# Designing a minibinder for a Pseudoalteromonas lysozyme inhibitor domain

A surface that combines an exposed strand edge with the face of a helix poses two chemical problems at once. The strand offers backbone groups that need precisely aligned hydrogen-bond partners, while the helix presents both nonpolar and charged side chains. Such a site on a C-type lysozyme inhibitor domain-containing protein from Pseudoalteromonas was the target of an 89-residue minibinder. All structures here were modeled, so every binding effect drawn from them is a prediction rather than a measurement.

Target sequence: MRTQLLRAAIGVCMAGSAFAAQATIFTCSGVVTKVASHNGNFEVRYNSERFGAQMEPVIIYDTHTYLLGPVLKAIEAGQTSGTIYNLVIENRDGSDTRCYDGESENALIGISKKY

Starting binder: GRRDFDTFEFKSGNLTYKFFSDDDGAFAIVTDPDGNELLSIDFDIDDEFDLKAAYPYLRYIFDKIPDELLSEFISKHEKFITKVLEAMQ

At the start, binder strand 4 paired with target Val35 and Ser37, while binder helix 1 lay against target Phe42, Thr65, Leu72 and Glu76. Each mutant was built from and compared with the baseline, the best design up to that point. All edits refer to the binder.

## 1. L15M and S40F

With L15M and S40F, predicted binding was far weaker. Binder Leu15 had grazed target Gln79, and binder Ser40 had made backbone hydrogen bonds with target Val35 and Ser37. The mutant could not be placed reliably. A bulky ring may have disturbed the strand pairing, but the methionine could also have been responsible.

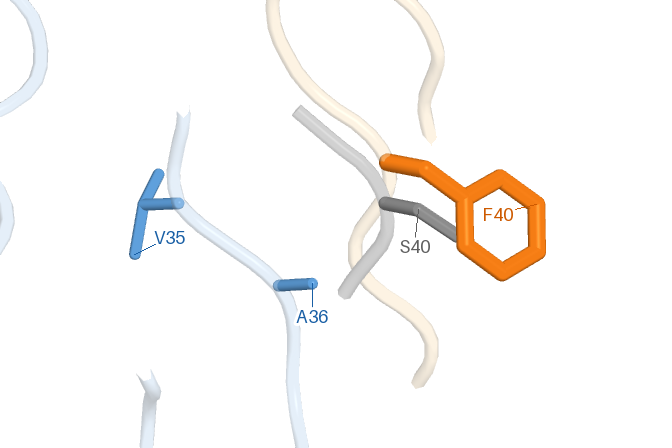
S40F near target Val35 and Ala36, with the old side chain gray, the new one orange and target residues blue. Each close-up shows one of several predicted models, with close polar atoms joined by dashes; the text goes by what most predictions agree on, which may be fewer bonds.

## 2. S40K, P56S and K64R

The mutant carrying S40K, P56S and K64R came out ahead in the prediction and became the baseline. Binder Lys40 kept the strand pairing, and Arg64 preserved the salt bridge to target Glu76. Where proline had only brushed the target helix, Ser56 hydrogen-bonded to the backbone of target Tyr66 and Gly69 and rested against Tyr66. Binder Leu15 also gained contact with target Glu76. Replacing proline, which cannot donate a hydrogen bond, plausibly helped, although no edit was isolated.

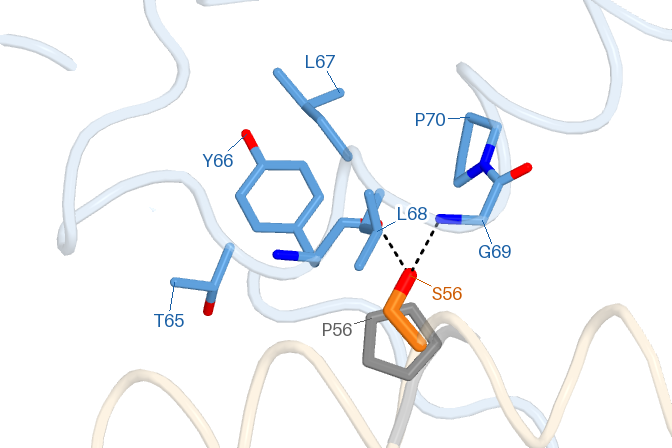
P56S beside target Thr65 through Pro70, with the old binder laid onto the new pose.

## 3. L38F, F49Y and Y55L

Combining L38F, F49Y and Y55L left predicted binding much weaker. On strand 4, binder Leu38 had nestled against target Ile75 and Gln79; phenylalanine kept Ile75 and the backbone bond to Val35 but lost Gln79. Binder Leu55 made no lasting contact, Tyr49 still met target Asp62, and binder Ile41 lost target Leu68. A rigid ring at 38 may have fitted poorly and shifted the strand.

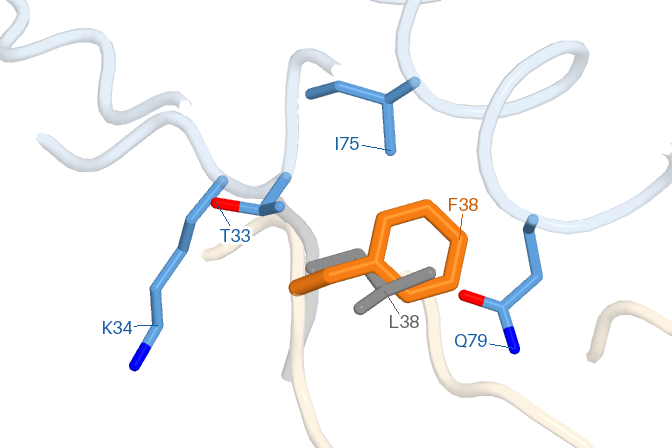
L38F with target Thr33, Lys34, Ile75 and Gln79.

## 4. L38S and I41L

L38S with I41L fell far behind in the prediction. Binder Ser38 retained the backbone bond but no longer reached target Ile75 or Gln79. Binder Leu41 matched isoleucine's contacts with target Val35, Ala36, Phe42 and Leu68, and binder Phe43 gained target Phe42. Lost nonpolar coverage at 38 was the likelier cause.

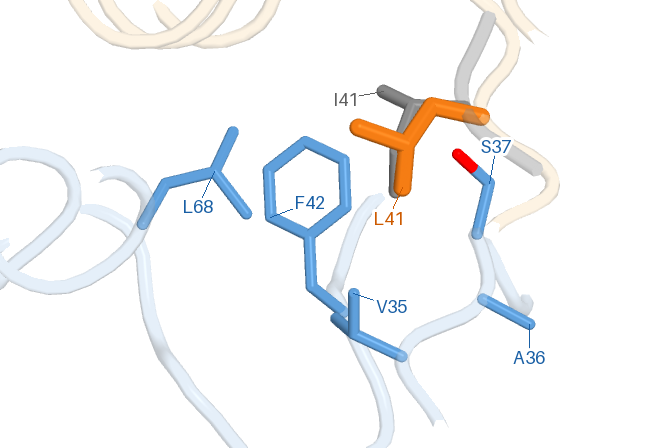
I41L among target Val35, Ala36, Ser37, Phe42 and Leu68.

## 5. L38R and A53N

Predicted binding was also far weaker for L38R and A53N. No dependable complex emerged. Binder Leu38 had covered target Ile75, and binder Ala53 in helix 1 had sat against target Phe42 and Thr65. Both edits put larger, polar groups into largely nonpolar contacts, where shedding water could be costly.

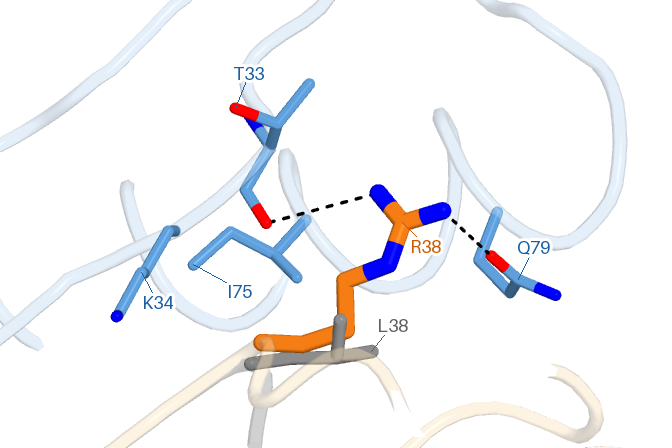
L38R with target Thr33, Lys34, Ile75 and Gln79.

## 6. S56D, I61L and I74L

S56D, I61L and I74L together came out well behind in the prediction. Binder Asp56 lost serine's hydrogen bonds and only skimmed the target helix, and binder Leu15 parted from target Glu76. Binder position 61 lost its faint contact with target Leu72, while 74 stayed out of contact. A carboxylate facing backbone carbonyls may have been unfavorable, though the leucines could have altered the binder's core.

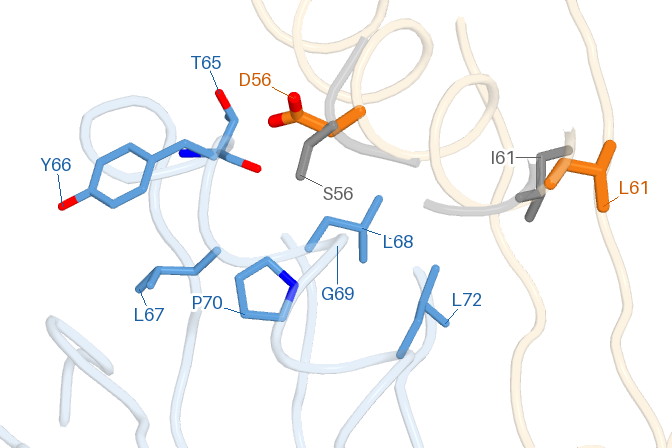
S56D and I61L beside target Thr65 through Pro70 and Leu72.

## 7. N36E and K52R

For N36E and K52R, predicted binding was stronger, and both edits entered the baseline. In a binder loop, Asn36 had lacked a steady partner, whereas Glu36 lay along target Lys34 and formed a salt bridge with it. Binder Arg52, like lysine, only grazed target Thr65. The charge pair was the visible change, but its own contribution was not isolated.

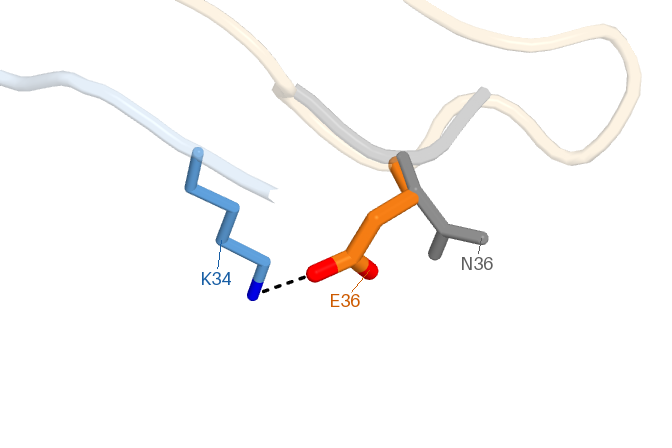
N36E beside target Lys34.

## 8. L38Y and I41V

The prediction placed L38Y with I41V far behind. Binder Tyr38 kept leucine's contacts and added a hydrogen bond to target Gln79, while the shorter Val41 lost target Val35. The extra bond may not have compensated for looser packing at 41, or the ring itself may have been awkward.

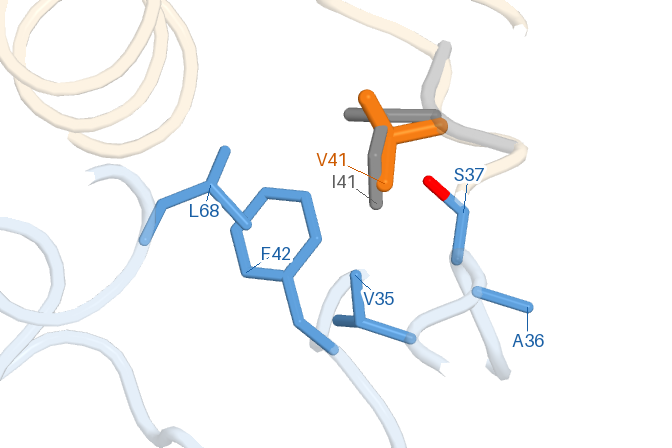
I41V among target Val35, Ala36, Ser37, Phe42 and Leu68.

## 9. L39A, S56A and Y57R

L39A, S56A and Y57R gave much weaker predicted binding. The mutant's position on the target was uncertain. Binder Leu39 had touched target Val35 and Leu72, and binder Tyr57 had also covered Leu72. Shrinking one and charging the other probably undermined this hydrophobic patch. Alanine at 56 also removed serine's hydroxyl, with no separable effect.

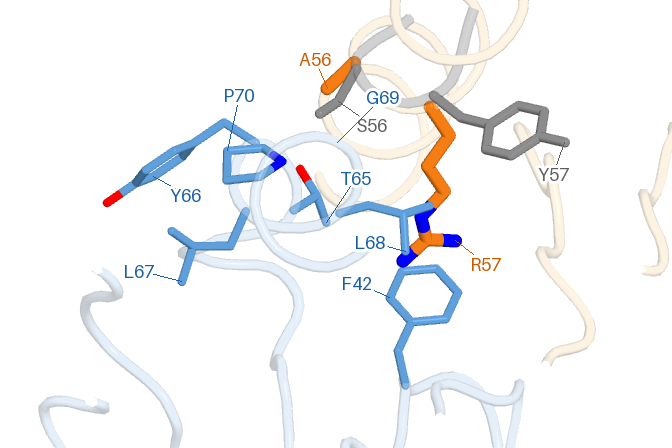
S56A and Y57R near target Phe42 and Thr65 through Pro70, with the mutant laid onto the earlier design's pose.

## 10. L15G and R64V

After L15G and R64V, predicted binding was far weaker. No trustworthy arrangement was found. Both original binder residues had engaged target Glu76, Leu15 by packing and Arg64 by a salt bridge. Glycine and valine could hardly replace those interactions, and glycine may also have loosened binder strand 2.

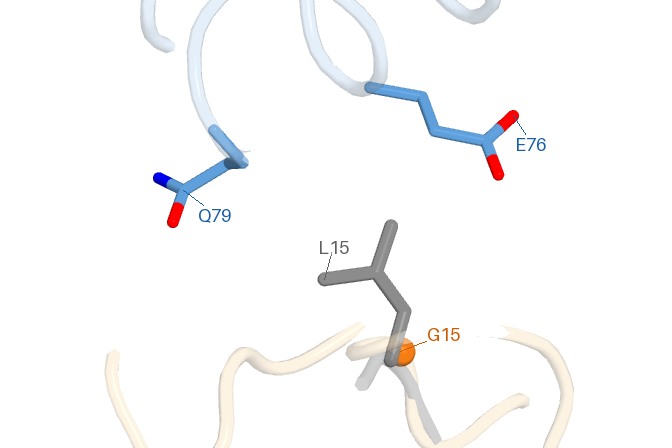
L15G near target Glu76 and Gln79.

## 11. L15I, A53E and Y60I

The L15I, A53E and Y60I mutant finished far behind in the prediction. Its binding mode was unresolved. Binder Tyr60 had spanned target Leu72, Lys73 and Glu76, making a hydrogen bond to Glu76 that isoleucine cannot form. Binder Leu15, another Glu76 neighbor, changed shape, and Glu53 brought charge toward target Phe42. Any of these could have contributed.

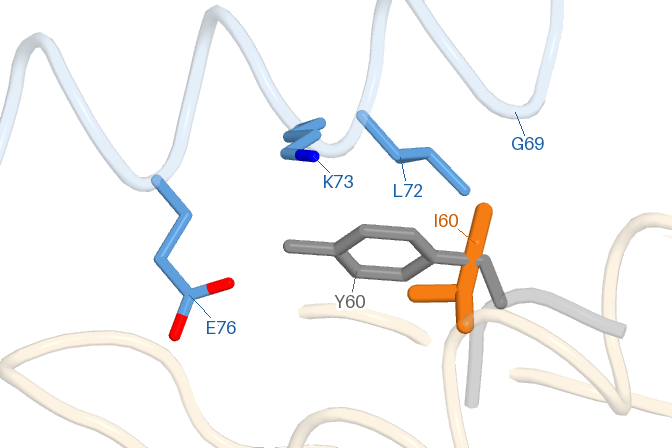
Y60I with target Gly69, Leu72, Lys73 and Glu76.

## 12. F43M, A53S and R64Y

Much weaker predicted binding followed F43M, A53S and R64Y. Again, the complex could not be modeled with confidence. The edits removed the binder ring touching target Leu68, added polarity near target Phe42 and took away the charge paired with target Glu76, so no single cause stood out.

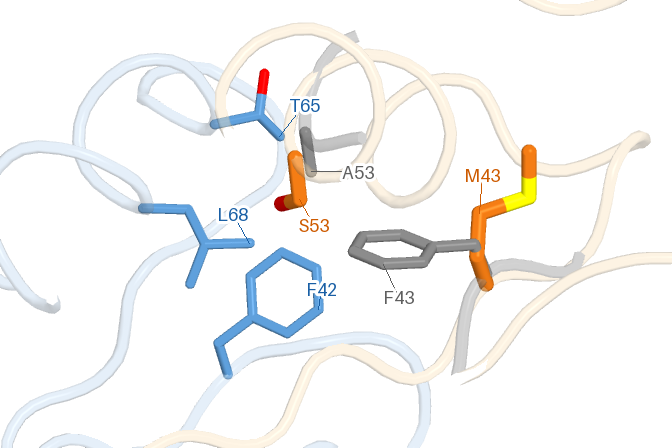
A53S and F43M near target Phe42, Thr65 and Leu68, with the mutant laid onto the earlier design's pose.

## 13. D32N, L39V and I41L

D32N, L39V and I41L came out ahead in the prediction and were carried forward. Binder Asp32, in a loop, had only brushed target Gln79; asparagine, whose amide can both donate and accept, hydrogen-bonded to it. Binder Val39 and Leu41 kept their predecessors' hydrophobic partners, and binder Phe43 gained target Phe42. Credit could not be divided, but the tolerance of Leu41 further implicated L38S in mutant 4.

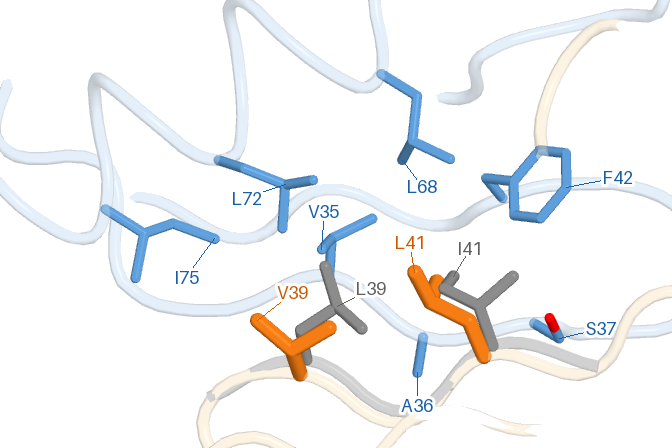
I41L and L39V among target Val35, Ala36, Ser37, Phe42, Leu68, Leu72 and Ile75.

## 14. E36D, F49W and Y60H

With E36D, F49W and Y60H, predicted binding was essentially unchanged, and the baseline stood. The shorter binder Asp36 lost target Lys34, while Trp49 still met target Asp62. Binder His60 preserved the contacts with target Leu72 and Lys73 and the hydrogen bond to Glu76, suggesting that another polar ring could serve. Binder Tyr17 gained a hydrogen bond to target Glu76, and Val39 lost target Leu72, so gains may have offset losses.

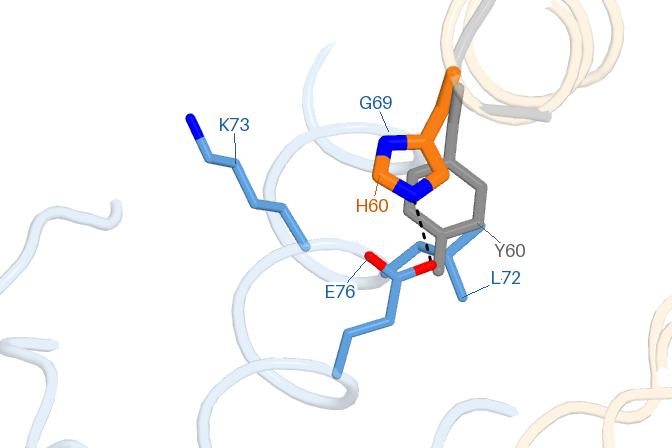
Y60H with target Gly69, Leu72, Lys73 and Glu76.

## 15. E36D and A53G

E36D with A53G drew level in the prediction and was not retained. The salt bridge to target Lys34 disappeared, and binder Gly53 only skimmed target Phe42, Thr65 and Leu68. Binder Phe49 gained target Asn41, Phe42 and Tyr61, while binder Phe43 and Ser56 lost packing against target Leu68 and Tyr66, respectively. Removing a methyl group apparently allowed the interface to resettle.

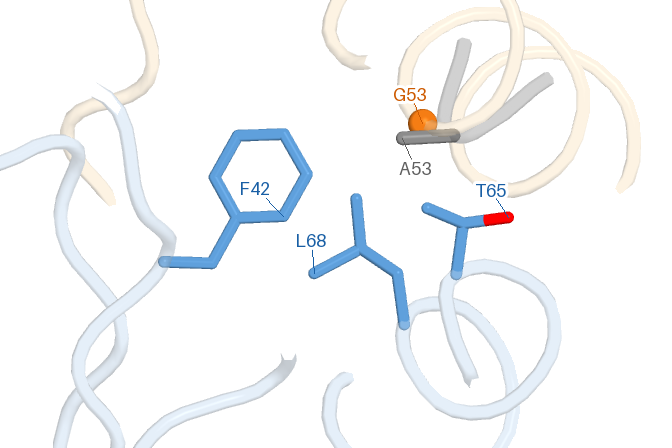
A53G with target Phe42, Thr65 and Leu68.

## 16. N14E, E36Q and R52K

Predicted binding hardly moved with N14E, E36Q and R52K, so none was kept. Binder positions 14 and 52 remained peripheral, near target Gln79 and Thr65, respectively. Neutral Gln36 lost target Lys34, again suggesting that this salt bridge was dispensable in this background. The contacts therefore did not fully explain the gain in mutant 7.

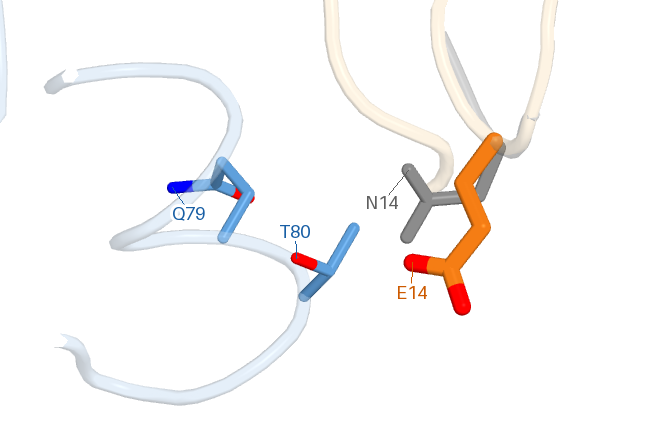
N14E near target Gln79 and Thr80.

## 17. P33K and D42K

P33K and D42K left predicted binding about the same, and the baseline was retained. Binder loop position 33 stayed clear of the target. Binder Lys42 kept the hydrogen bond to target Ser37 despite the charge reversal, as expected for a bond made by the backbone.

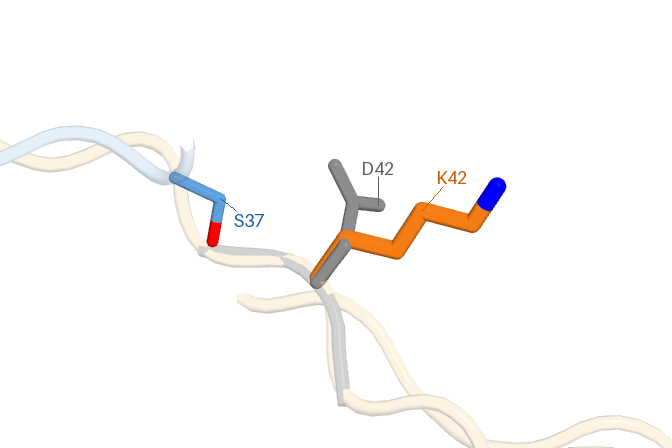
D42K beside target Ser37.

## 18. D42E, R52Y and Y57F

The prediction ranked D42E, R52Y and Y57F alongside the baseline, which remained in place. Binder Glu42 kept its backbone bond to target Ser37 and added packing there, while Tyr52 still only brushed target Thr65. Binder Phe57 covered target Leu72 as tyrosine had, implying that the hydroxyl mattered little.

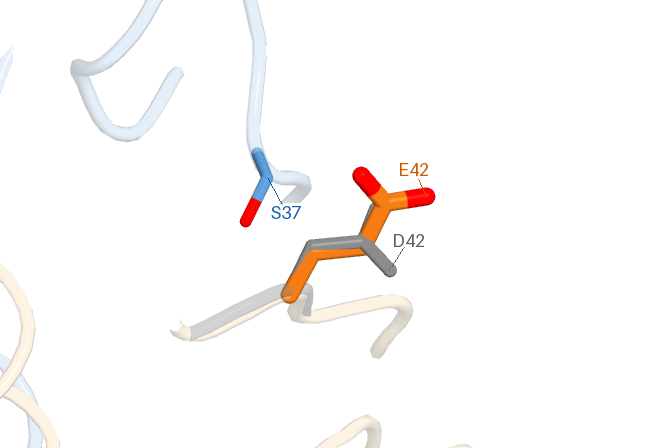
D42E beside target Ser37.

## 19. D50Y and S56A

D50Y and S56A made no appreciable difference to predicted binding and were not adopted. Binder Tyr50 settled against target Gly40 and Phe42, which aspartate had only grazed. Binder Ala56 traded serine's hydrogen bonds for contact with target Leu68. Binder Phe49 gained target Asn41, Phe42 and Tyr61, while Phe43 lost target Phe42 and Leu68, and Ala53 lost target Thr65. Serine's bonds thus seemed replaceable, at least alongside new packing.

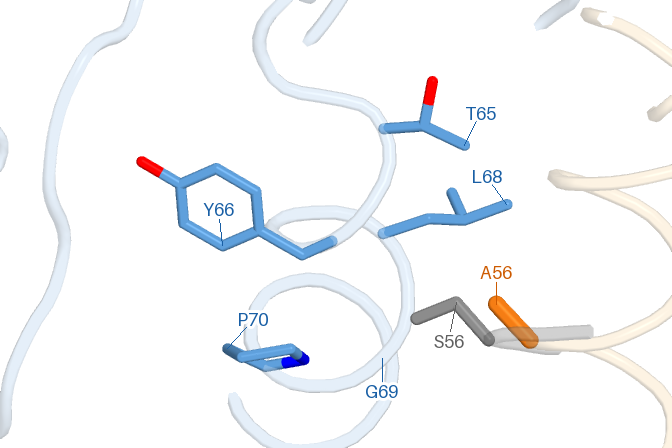
S56A with target Thr65, Tyr66, Leu68, Gly69 and Pro70.

## What the target wants from a binder

The best design was mutant 13, which carried D32N, N36E, L39V, S40K, I41L, K52R, P56S and K64R. Its predicted binding was far stronger than that of the starting design, and its interface was modeled with confidence.

Final binder: GRRDFDTFEFKSGNLTYKFFSDDDGAFAIVTNPDGEELVKLDFDIDDEFDLRAAYSYLRYIFDRIPDELLSEFISKHEKFITKVLEAMQ

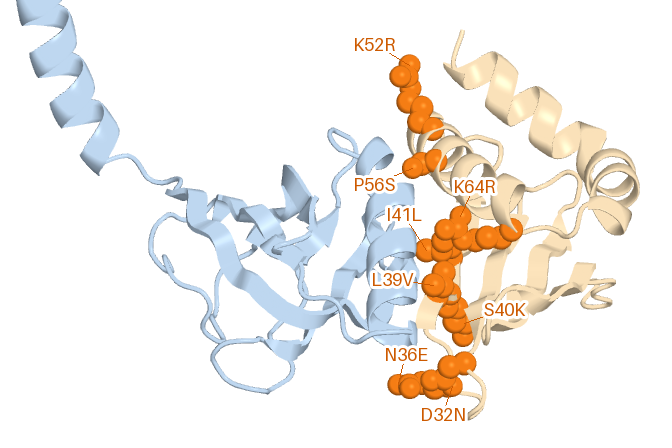
The final complex, with the target pale blue, the binder pale orange and side chains that differ from the start as orange spheres.

Because edits always came in groups, the preferences at individual positions remain inferences. The predictions favored a binder strand paired with target Val35 and Ser37 through the backbone of positions 38, 40 and 42, with aliphatic side chains covering the adjoining hydrophobic surface. This meant leucine at 38 against target Ile75, leucine or valine at 39 against Val35 and Leu72, and leucine or isoleucine at 41 reaching Val35, Phe42 and Leu68, with binder Phe43 nearby.

Along binder helix 1, they favored small residues at 53 (alanine or glycine) and 56 (serine or alanine), and an aromatic ring at 57 over target Leu72. Around target Glu76, they favored a hydrogen-bonding ring at binder position 60, a positive charge at 64 and leucine at 15. At the rim, binder Asn32 and Glu36 supplied partners for target Gln79 and Lys34, although the latter pairing appeared optional. Binder positions 42 and 52 accepted varied side chains.

The predictions argued against replacing binder Leu15 or Leu38, shortening 39 to alanine or 41 to valine, putting phenylalanine at 40, introducing polarity at 53 or charge at 56 or 57, and removing the polar ring at 60 or the positive charge at 64.